Client: A phenylalanine on one strand of this site sits against two aromatic side chains of the antibody's CDR-H3. The target is an FeS cluster biogenesis domain-containing protein from Thermoactinomyces, possibly just one domain.

Target: MEISDLAAGKLHWLLYQEQQSENHPLGVKIVSLTSGCNSPVYALEITETDPACEQENIKGIPFMWQAGEKEWIQGLKIDYDPVRRKFSLTHQHPPRMPDCPIA

Starting antibody Fv: VH: EVQLVESGGGLVQPGGSLRLSCVASGFFNKYLVMNWVRQAPGKGLEWLSYINSDGSKIYYADSVKGRFTISRDNAKNSMYLQMNSLRAEDTAVYYCVRHIDFKRLYVFFYRYGSWGQGTLVTVSS VL: DIVMTQSPLSLPVTPGEPASISCRSSQSLDKNDLTVLDWYLQKPGQSPQLLIYLADDRASGVPDRFSGSGSGTDFTLKISRVEAEDVGVYYCMQSRELMTFGQGTRLEIK

Structure prediction before any mutation:
């Protein structure tokens, strides 16, 4: 998983702002918005750290994801568009689910 | 991809009852919520009801509160609308709509705001 | 409830000319560095289809002649060159708190 310097800087700022109102440590959770055999769609969630999640620190950011999803996460590239003020998540080589029909 | 299919519409008399169903793919994600929306003939869109992923949060529009009940069965990827005490003004096409709960999400999406084809409910003597 | 107000409600346009639709919300639609305002197009006889999401992102397959802008309480959908296939009713919709719609703007070819 890769993250651009712009995206990392923006996430550090967002984590700092959210941490001011929270008593527990926060991280960035990578969440899947699809299930089953659908192609995955991912989002970033700023939330409390969860010891049940797999974790990786990248550029000082505590990333986490649901256990068993590492193959889905490895190819993600996180960027930030400062003109539109929006993150981008792209998947260079999305893995196939082993139990899904081949189209 | 994501498909939503409504069923259960039909003709019913005033004061009657009807149960609508919606079958959806990907129903189990805690960030994906389901809504019922209707459109009376020649009119705009009216939101009716909301249910979150585990059913712990349910909301109704004032126009249907007390008469309509939303529910879901995640094992069947299905959502339902039980409509009681139906009135002529409830005549409409009813849509199920899959959307995102934007709680602290910083998101790109390809696949939210999905609507079914609609099912027609006619309330007439 | 967040009230959504669209203008105009009827929009006759000559093909090839630009069109602009305004949407105003009774409360800010900004949440977590996002602007939770979507635009839908309902073509005759069809269900609504997502056109623009999060104020200014085009949905998959939407031509670049459609653009959205705005934040806070004021939003605009622009069509740089209207085509015959653009006929239908345009709705803005907020999903910051539940889901509410504007009244709709009927775009017609004159």

Consultant: That is target F87. Numbering is sequential along each chain, and antibody residues are marked heavy or light. Every structure and binding outcome here is a computer prediction, not a measurement.

Client: With heavy L105→R, V107→I and F109→I in CDR-H3, does binding match, exceed or fall short of the start?

Consultant: It far exceeds it in the prediction, giving us the current lead. The pose shifts. Heavy 105 leaves target E45 to form a salt bridge with E18 and a backbone hydrogen bond with I46. Heavy 107, formerly peripheral, nestles against target L14, L44, I46 and F87 and bonds to L44's backbone. Heavy 109 stays marginal. No single replacement can take the credit.

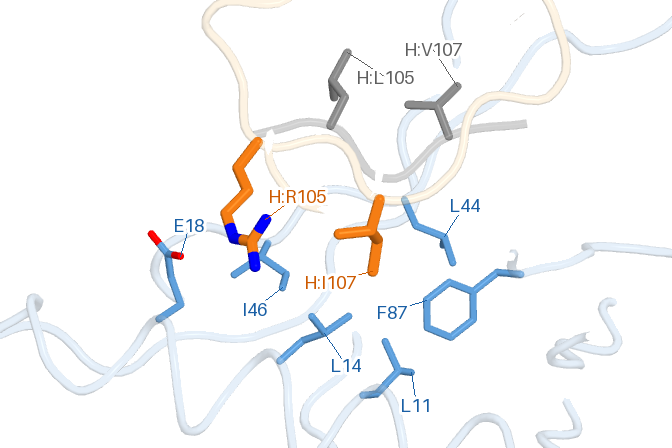
Heavy L105→R and V107→I near target L14, E18, L44, I46 and F87, with old side chains gray, new ones orange and target residues blue. Each close-up shows one of several predicted models, with close polar atoms joined by dashes; a bond that most other predictions lack is treated as absent in the text.

Client: Is the target bound less tightly after heavy R105→I and Y110→G?

Consultant: Yes, predicted binding weakens. The pose moves again: isoleucine rests on target A43, giving up E18 and I46, while glycine loses the backbone bond to target Y42.

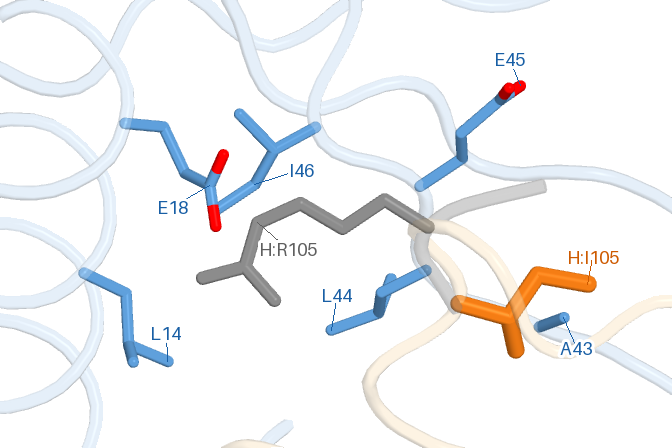
Heavy R105→I near target E18, A43 and I46.

Client: Light N32→L, in CDR-L1: good idea or bad?

Consultant: Good, as predicted affinity rises, and it joins the lead. Asparagine had no steady contact, whereas leucine lies against target E18, perhaps covering the nonpolar part of that side chain.

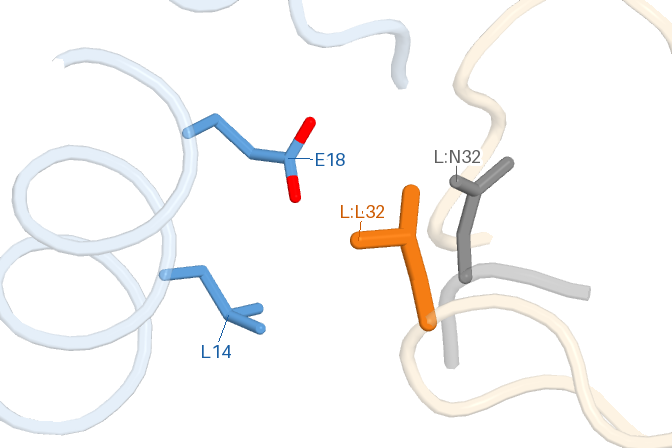
Light N32→L near target L14 and E18.

Client: How does heavy R104→N compare with the current lead?

Consultant: It retains the predicted binding, so the lead stays. A hydrogen bond replaces the salt bridge to target E45, suggesting that a neutral polar partner suffices.

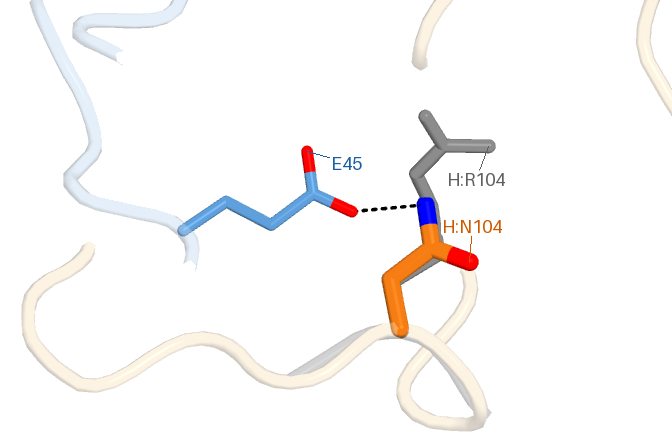
Heavy R104→N beside target E45.

Client: Does heavy R105→M loosen binding?

Consultant: Yes, in the model. Methionine keeps the packing on target E18 and I46 and the backbone pairing, but loses the salt bridges to E18 and E22 and an additional bond to I46's backbone. Arginine's charged tip seems to matter.

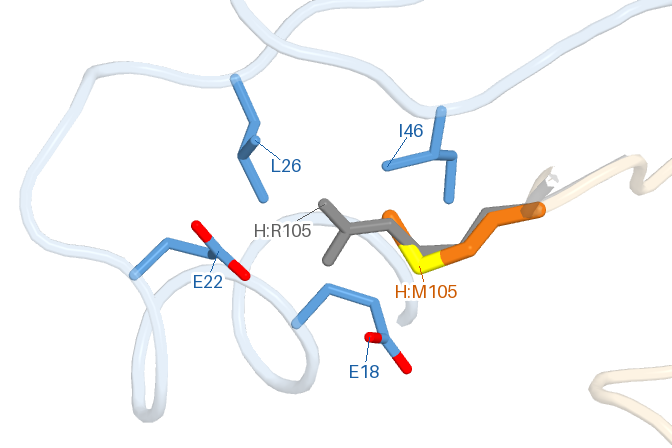
Heavy R105→M near target E18, E22 and I46.

Client: Are light D33→Q and D57→W a good idea?

Consultant: Neither good nor bad: computed binding holds steady, and the lead stands. Glutamine adds target L14 to the F87 contact. Tryptophan, in CDR-L2, leans on target K86 but forfeits salt bridges to R84 and K86. Gains and losses may cancel.

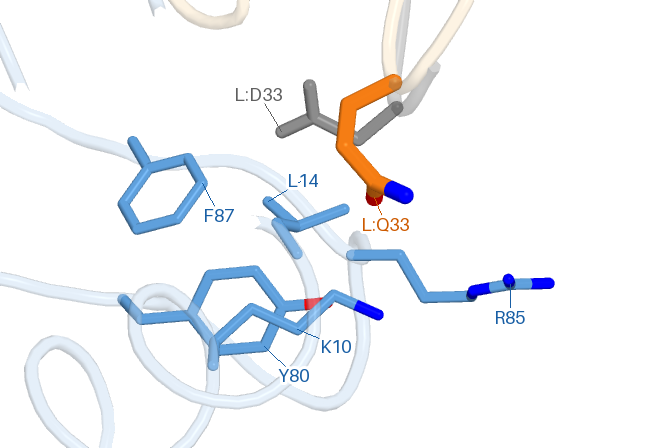
Light D33→Q near target L14 and F87.

Client: Where do heavy Y106→K, heavy Y110→M and light D57→L leave us?

Consultant: Far short of the lead's predicted binding. The original residues touched target A43 and E45, Y42, and R84 and K86, respectively. The variant has no reliable pose, so its contacts cannot explain the drop.

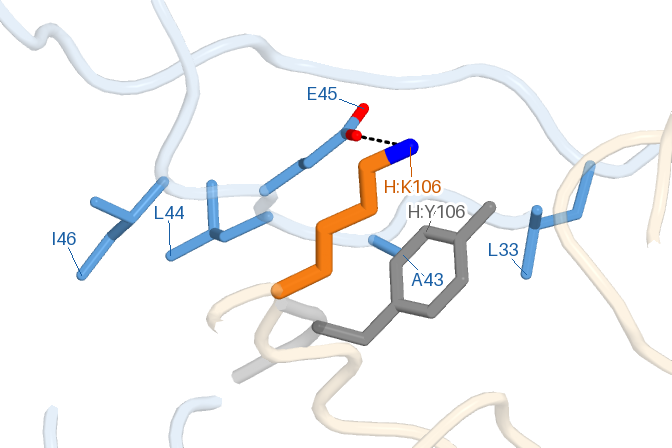
Heavy Y106→K with target A43 and E45.

Client: Is binding weaker with heavy F27→Y, in CDR-H1, plus Y106→K?

Consultant: Yes, it is predicted to be much weaker. Heavy 27 mostly withdraws from target T34 and S35. Lysine only grazes target L44 and E45, where tyrosine lay across A43 and E45. Both designs with this lysine fare badly, hinting that the ring matters.

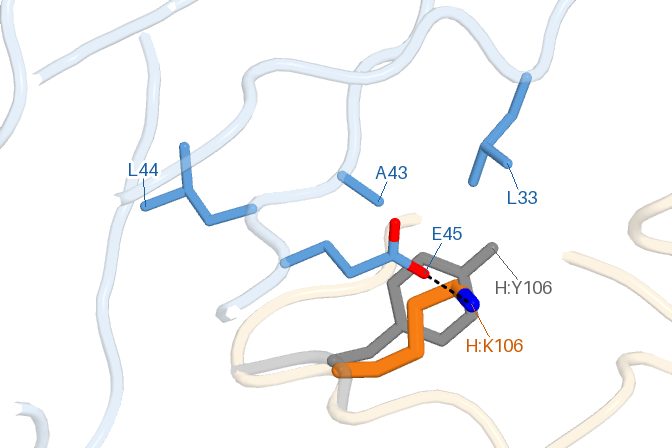
Heavy Y106→K near target A43, L44 and E45.

Client: What about heavy F27→Y with Y110→L, good or bad?

Consultant: Neither; modelled binding is level, so we keep the lead. Tyrosine touches target S35, while leucine meets V41 and preserves the Y42 backbone bond. Tolerance of heavy Y27 here points to the lysine as the previous step's problem.

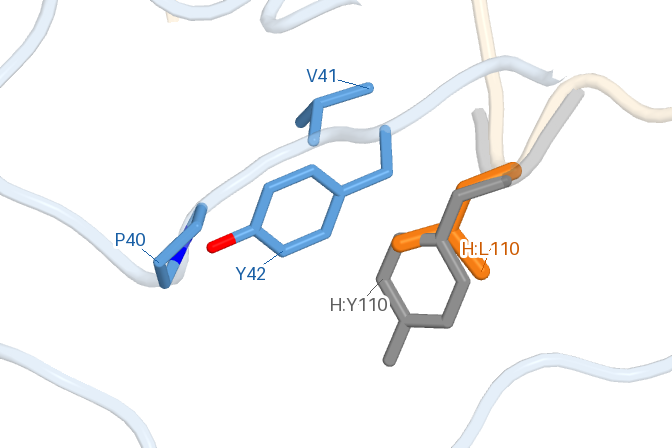
Heavy Y110→L near target V41 and Y42.

Client: Does heavy F108→S keep pace with the lead?

Consultant: It does in the prediction, without displacing it. Serine loses target Y42, S88 and L89 but still touches F87 and bonds to L44's backbone. That backbone pairing may count for more than the ring.

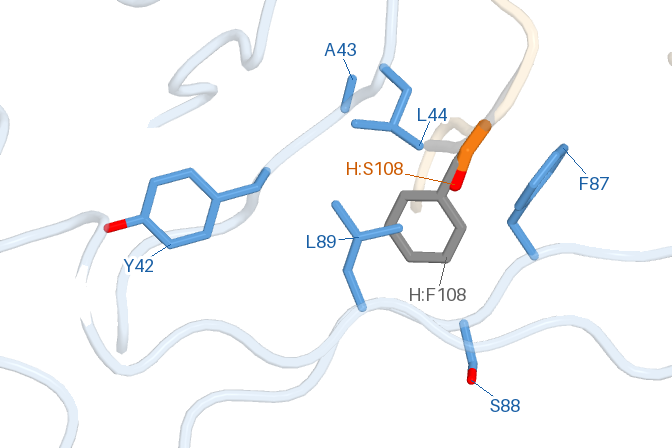
Heavy F108→S near target L44, F87, S88 and L89.

Client: Will light D57→R weaken the grip?

Consultant: No, it is expected to be equally tight, and the lead stays. Arginine drops the salt bridges to target R84 and K86 and brings like charge near K86. Those bridges apparently add little, perhaps because water competes for them.

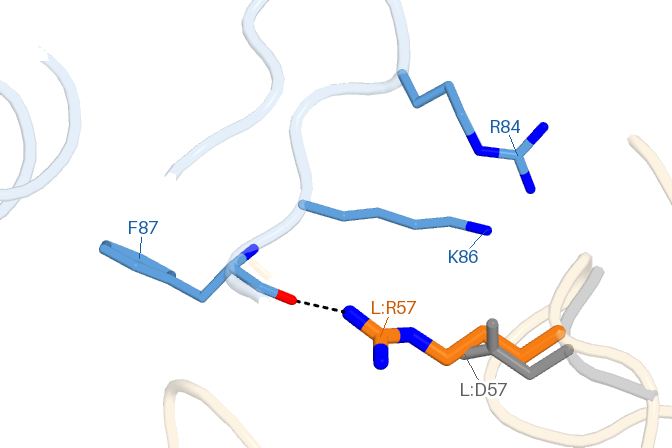
Light D57→R near target R84 and K86.

Client: Heavy R105→G with light D33→F: helpful or harmful?

Consultant: Harmful; predicted binding drops. Glycine keeps only the backbone pairing with target I46. Phenylalanine reaches target L14 and Y80 as well as F87, but probably cannot make up for the arginine's lost salt bridges and packing.

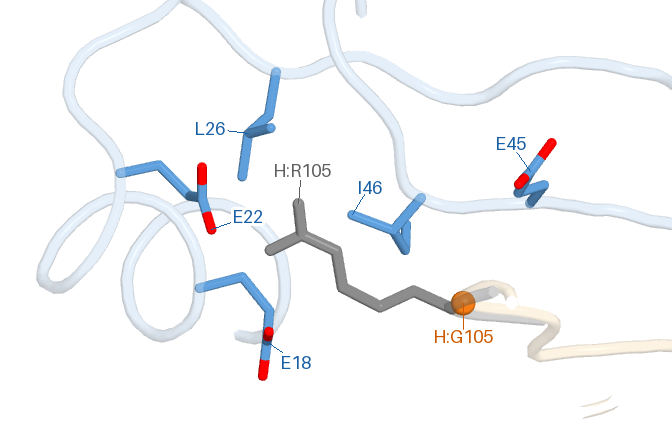
Heavy R105→G near target E18, E22 and I46.

Client: How does heavy I107→V measure up?

Consultant: It matches the lead's computed binding, so isoleucine stays. Valine reaches the same hydrophobic patch, target L14, L44, I46 and F87, and keeps the backbone bond. The first step's gain therefore probably owes little to isoleucine's extra carbon.

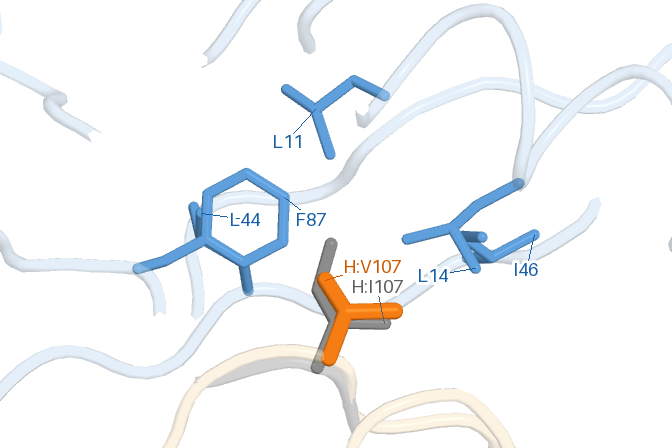
Heavy I107→V among target L14, L44, I46 and F87.

Client: Is the target held less tightly after heavy Y106→R, Y110→G and R111→P?

Consultant: Yes, far less in the model. Arginine trades tyrosine's packing for a salt bridge with target E45, glycine loses the Y42 backbone bond, and proline only skims V41. Losing the ring may hurt again, though glycine and proline could also disturb the loop.

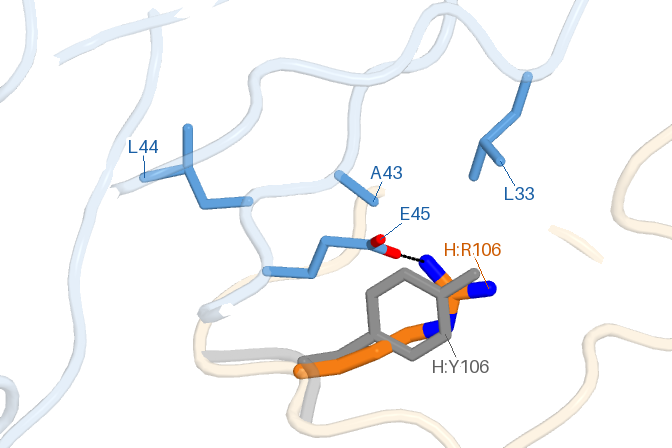
Heavy Y106→R near target A43 and E45.

Client: Heavy F28→I and L32→F, in CDR-H1: good idea or bad?

Consultant: Good: predicted affinity rises, making this the current lead. Their own contacts don't explain it. Before and after, heavy 28 has no steady partner and heavy 32 just brushes target L33. Heavy I109 now settles on target L33 and A43, though that also happens in steps without a gain.

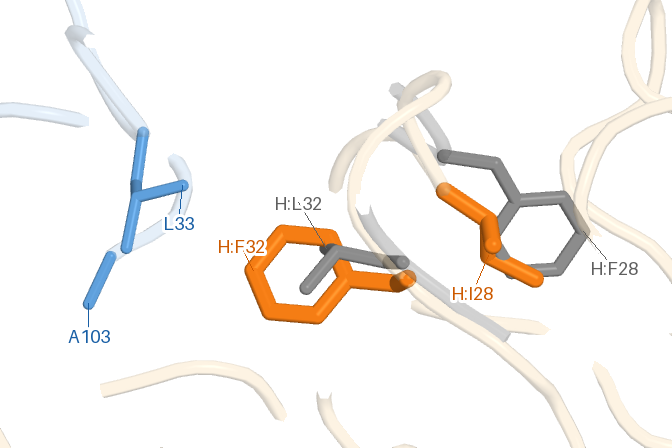
Heavy F28→I and L32→F with target L33 and A103.

Client: Do heavy G26→E, heavy F27→T and light Y53→I match, beat or trail that?

Consultant: They match it in the prediction, leaving the lead unchanged. Glutamate gains a hydrogen bond to target S35, while threonine gives up the ring's contact with I102. Light 53, in the framework, has no steady contact either way.

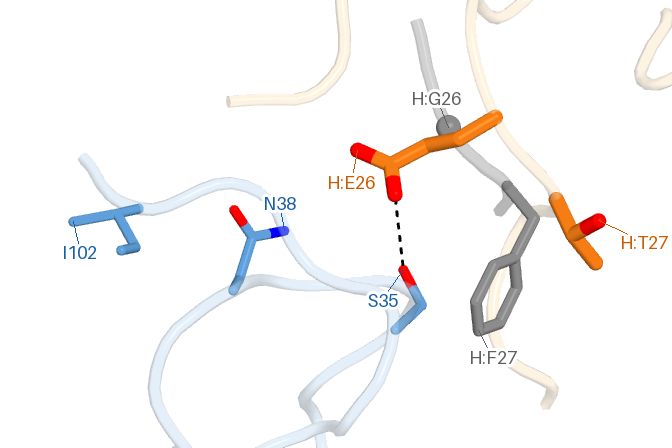
Heavy G26→E and F27→T near target S35 and I102.

Client: Is binding looser after heavy Y31→E, F102→L and F108→Y?

Consultant: No, it is modelled as equally tight, so the lead holds. Heavy 31 still touches target V31 and L33, and heavy 102 remains unengaged. Tyrosine at heavy 108 adds target Y42 and A43 without evident benefit, consistent with the serine result.

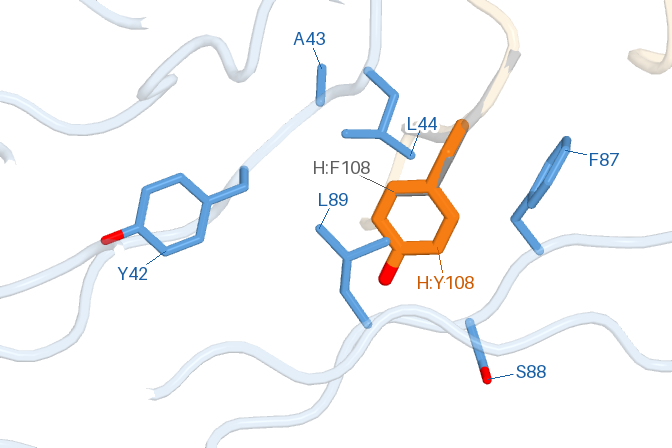
Heavy F108→Y near target Y42, A43, L44 and F87.

Client: Which design comes out best overall?

Consultant: The one carrying heavy F28→I, L32→F, L105→R, V107→I and F109→I with light N32→L. Its interface is confidently modelled, and its predicted binding is far better than the start's.

Final sequence: VH: EVQLVESGGGLVQPGGSLRLSCVASGFINKYFVMNWVRQAPGKGLEWLSYINSDGSKIYYADSVKGRFTISRDNAKNSMYLQMNSLRAEDTAVYYCVRHIDFKRRYIFIYRYGSWGQGTLVTVSS VL: DIVMTQSPLSLPVTPGEPASISCRSSQSLDKLDLTVLDWYLQKPGQSPQLLIYLADDRASGVPDRFSGSGSGTDFTLKISRVEAEDVGVYYCMQSRELMTFGQGTRLEIK

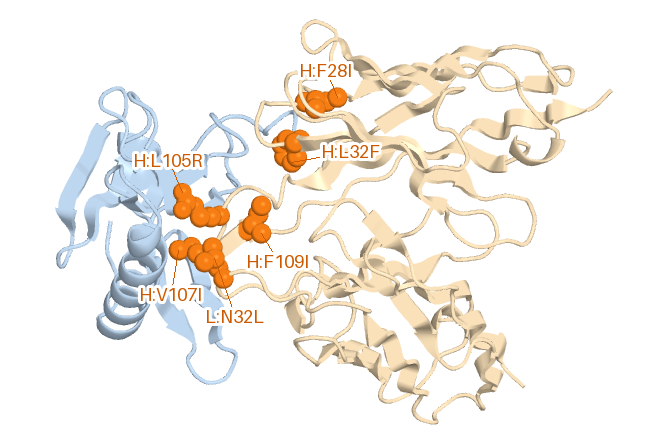
The final complex, with the target pale blue, the antibody pale orange and side chains that differ from the start as orange spheres.

Client: What does this target want from a binder?

Consultant: The predictions favor a CDR-H3 that pairs its backbone with the target strand at L44 and I46. They favor arginine at heavy 105 for target E18 and E22, tyrosine at heavy 106 over A43 and E45, and isoleucine or valine at heavy 107 in the hydrophobic patch by F87. Leucine at light 32 helps, as does the pairing of heavy I28 and F32. Heavy 104, heavy 108 and light 57 tolerate quite different side chains.

They argue against removing the charge at heavy 105. Less firmly, since these replacements never come alone, they also argue against lysine or arginine at heavy 106 and glycine at heavy 110.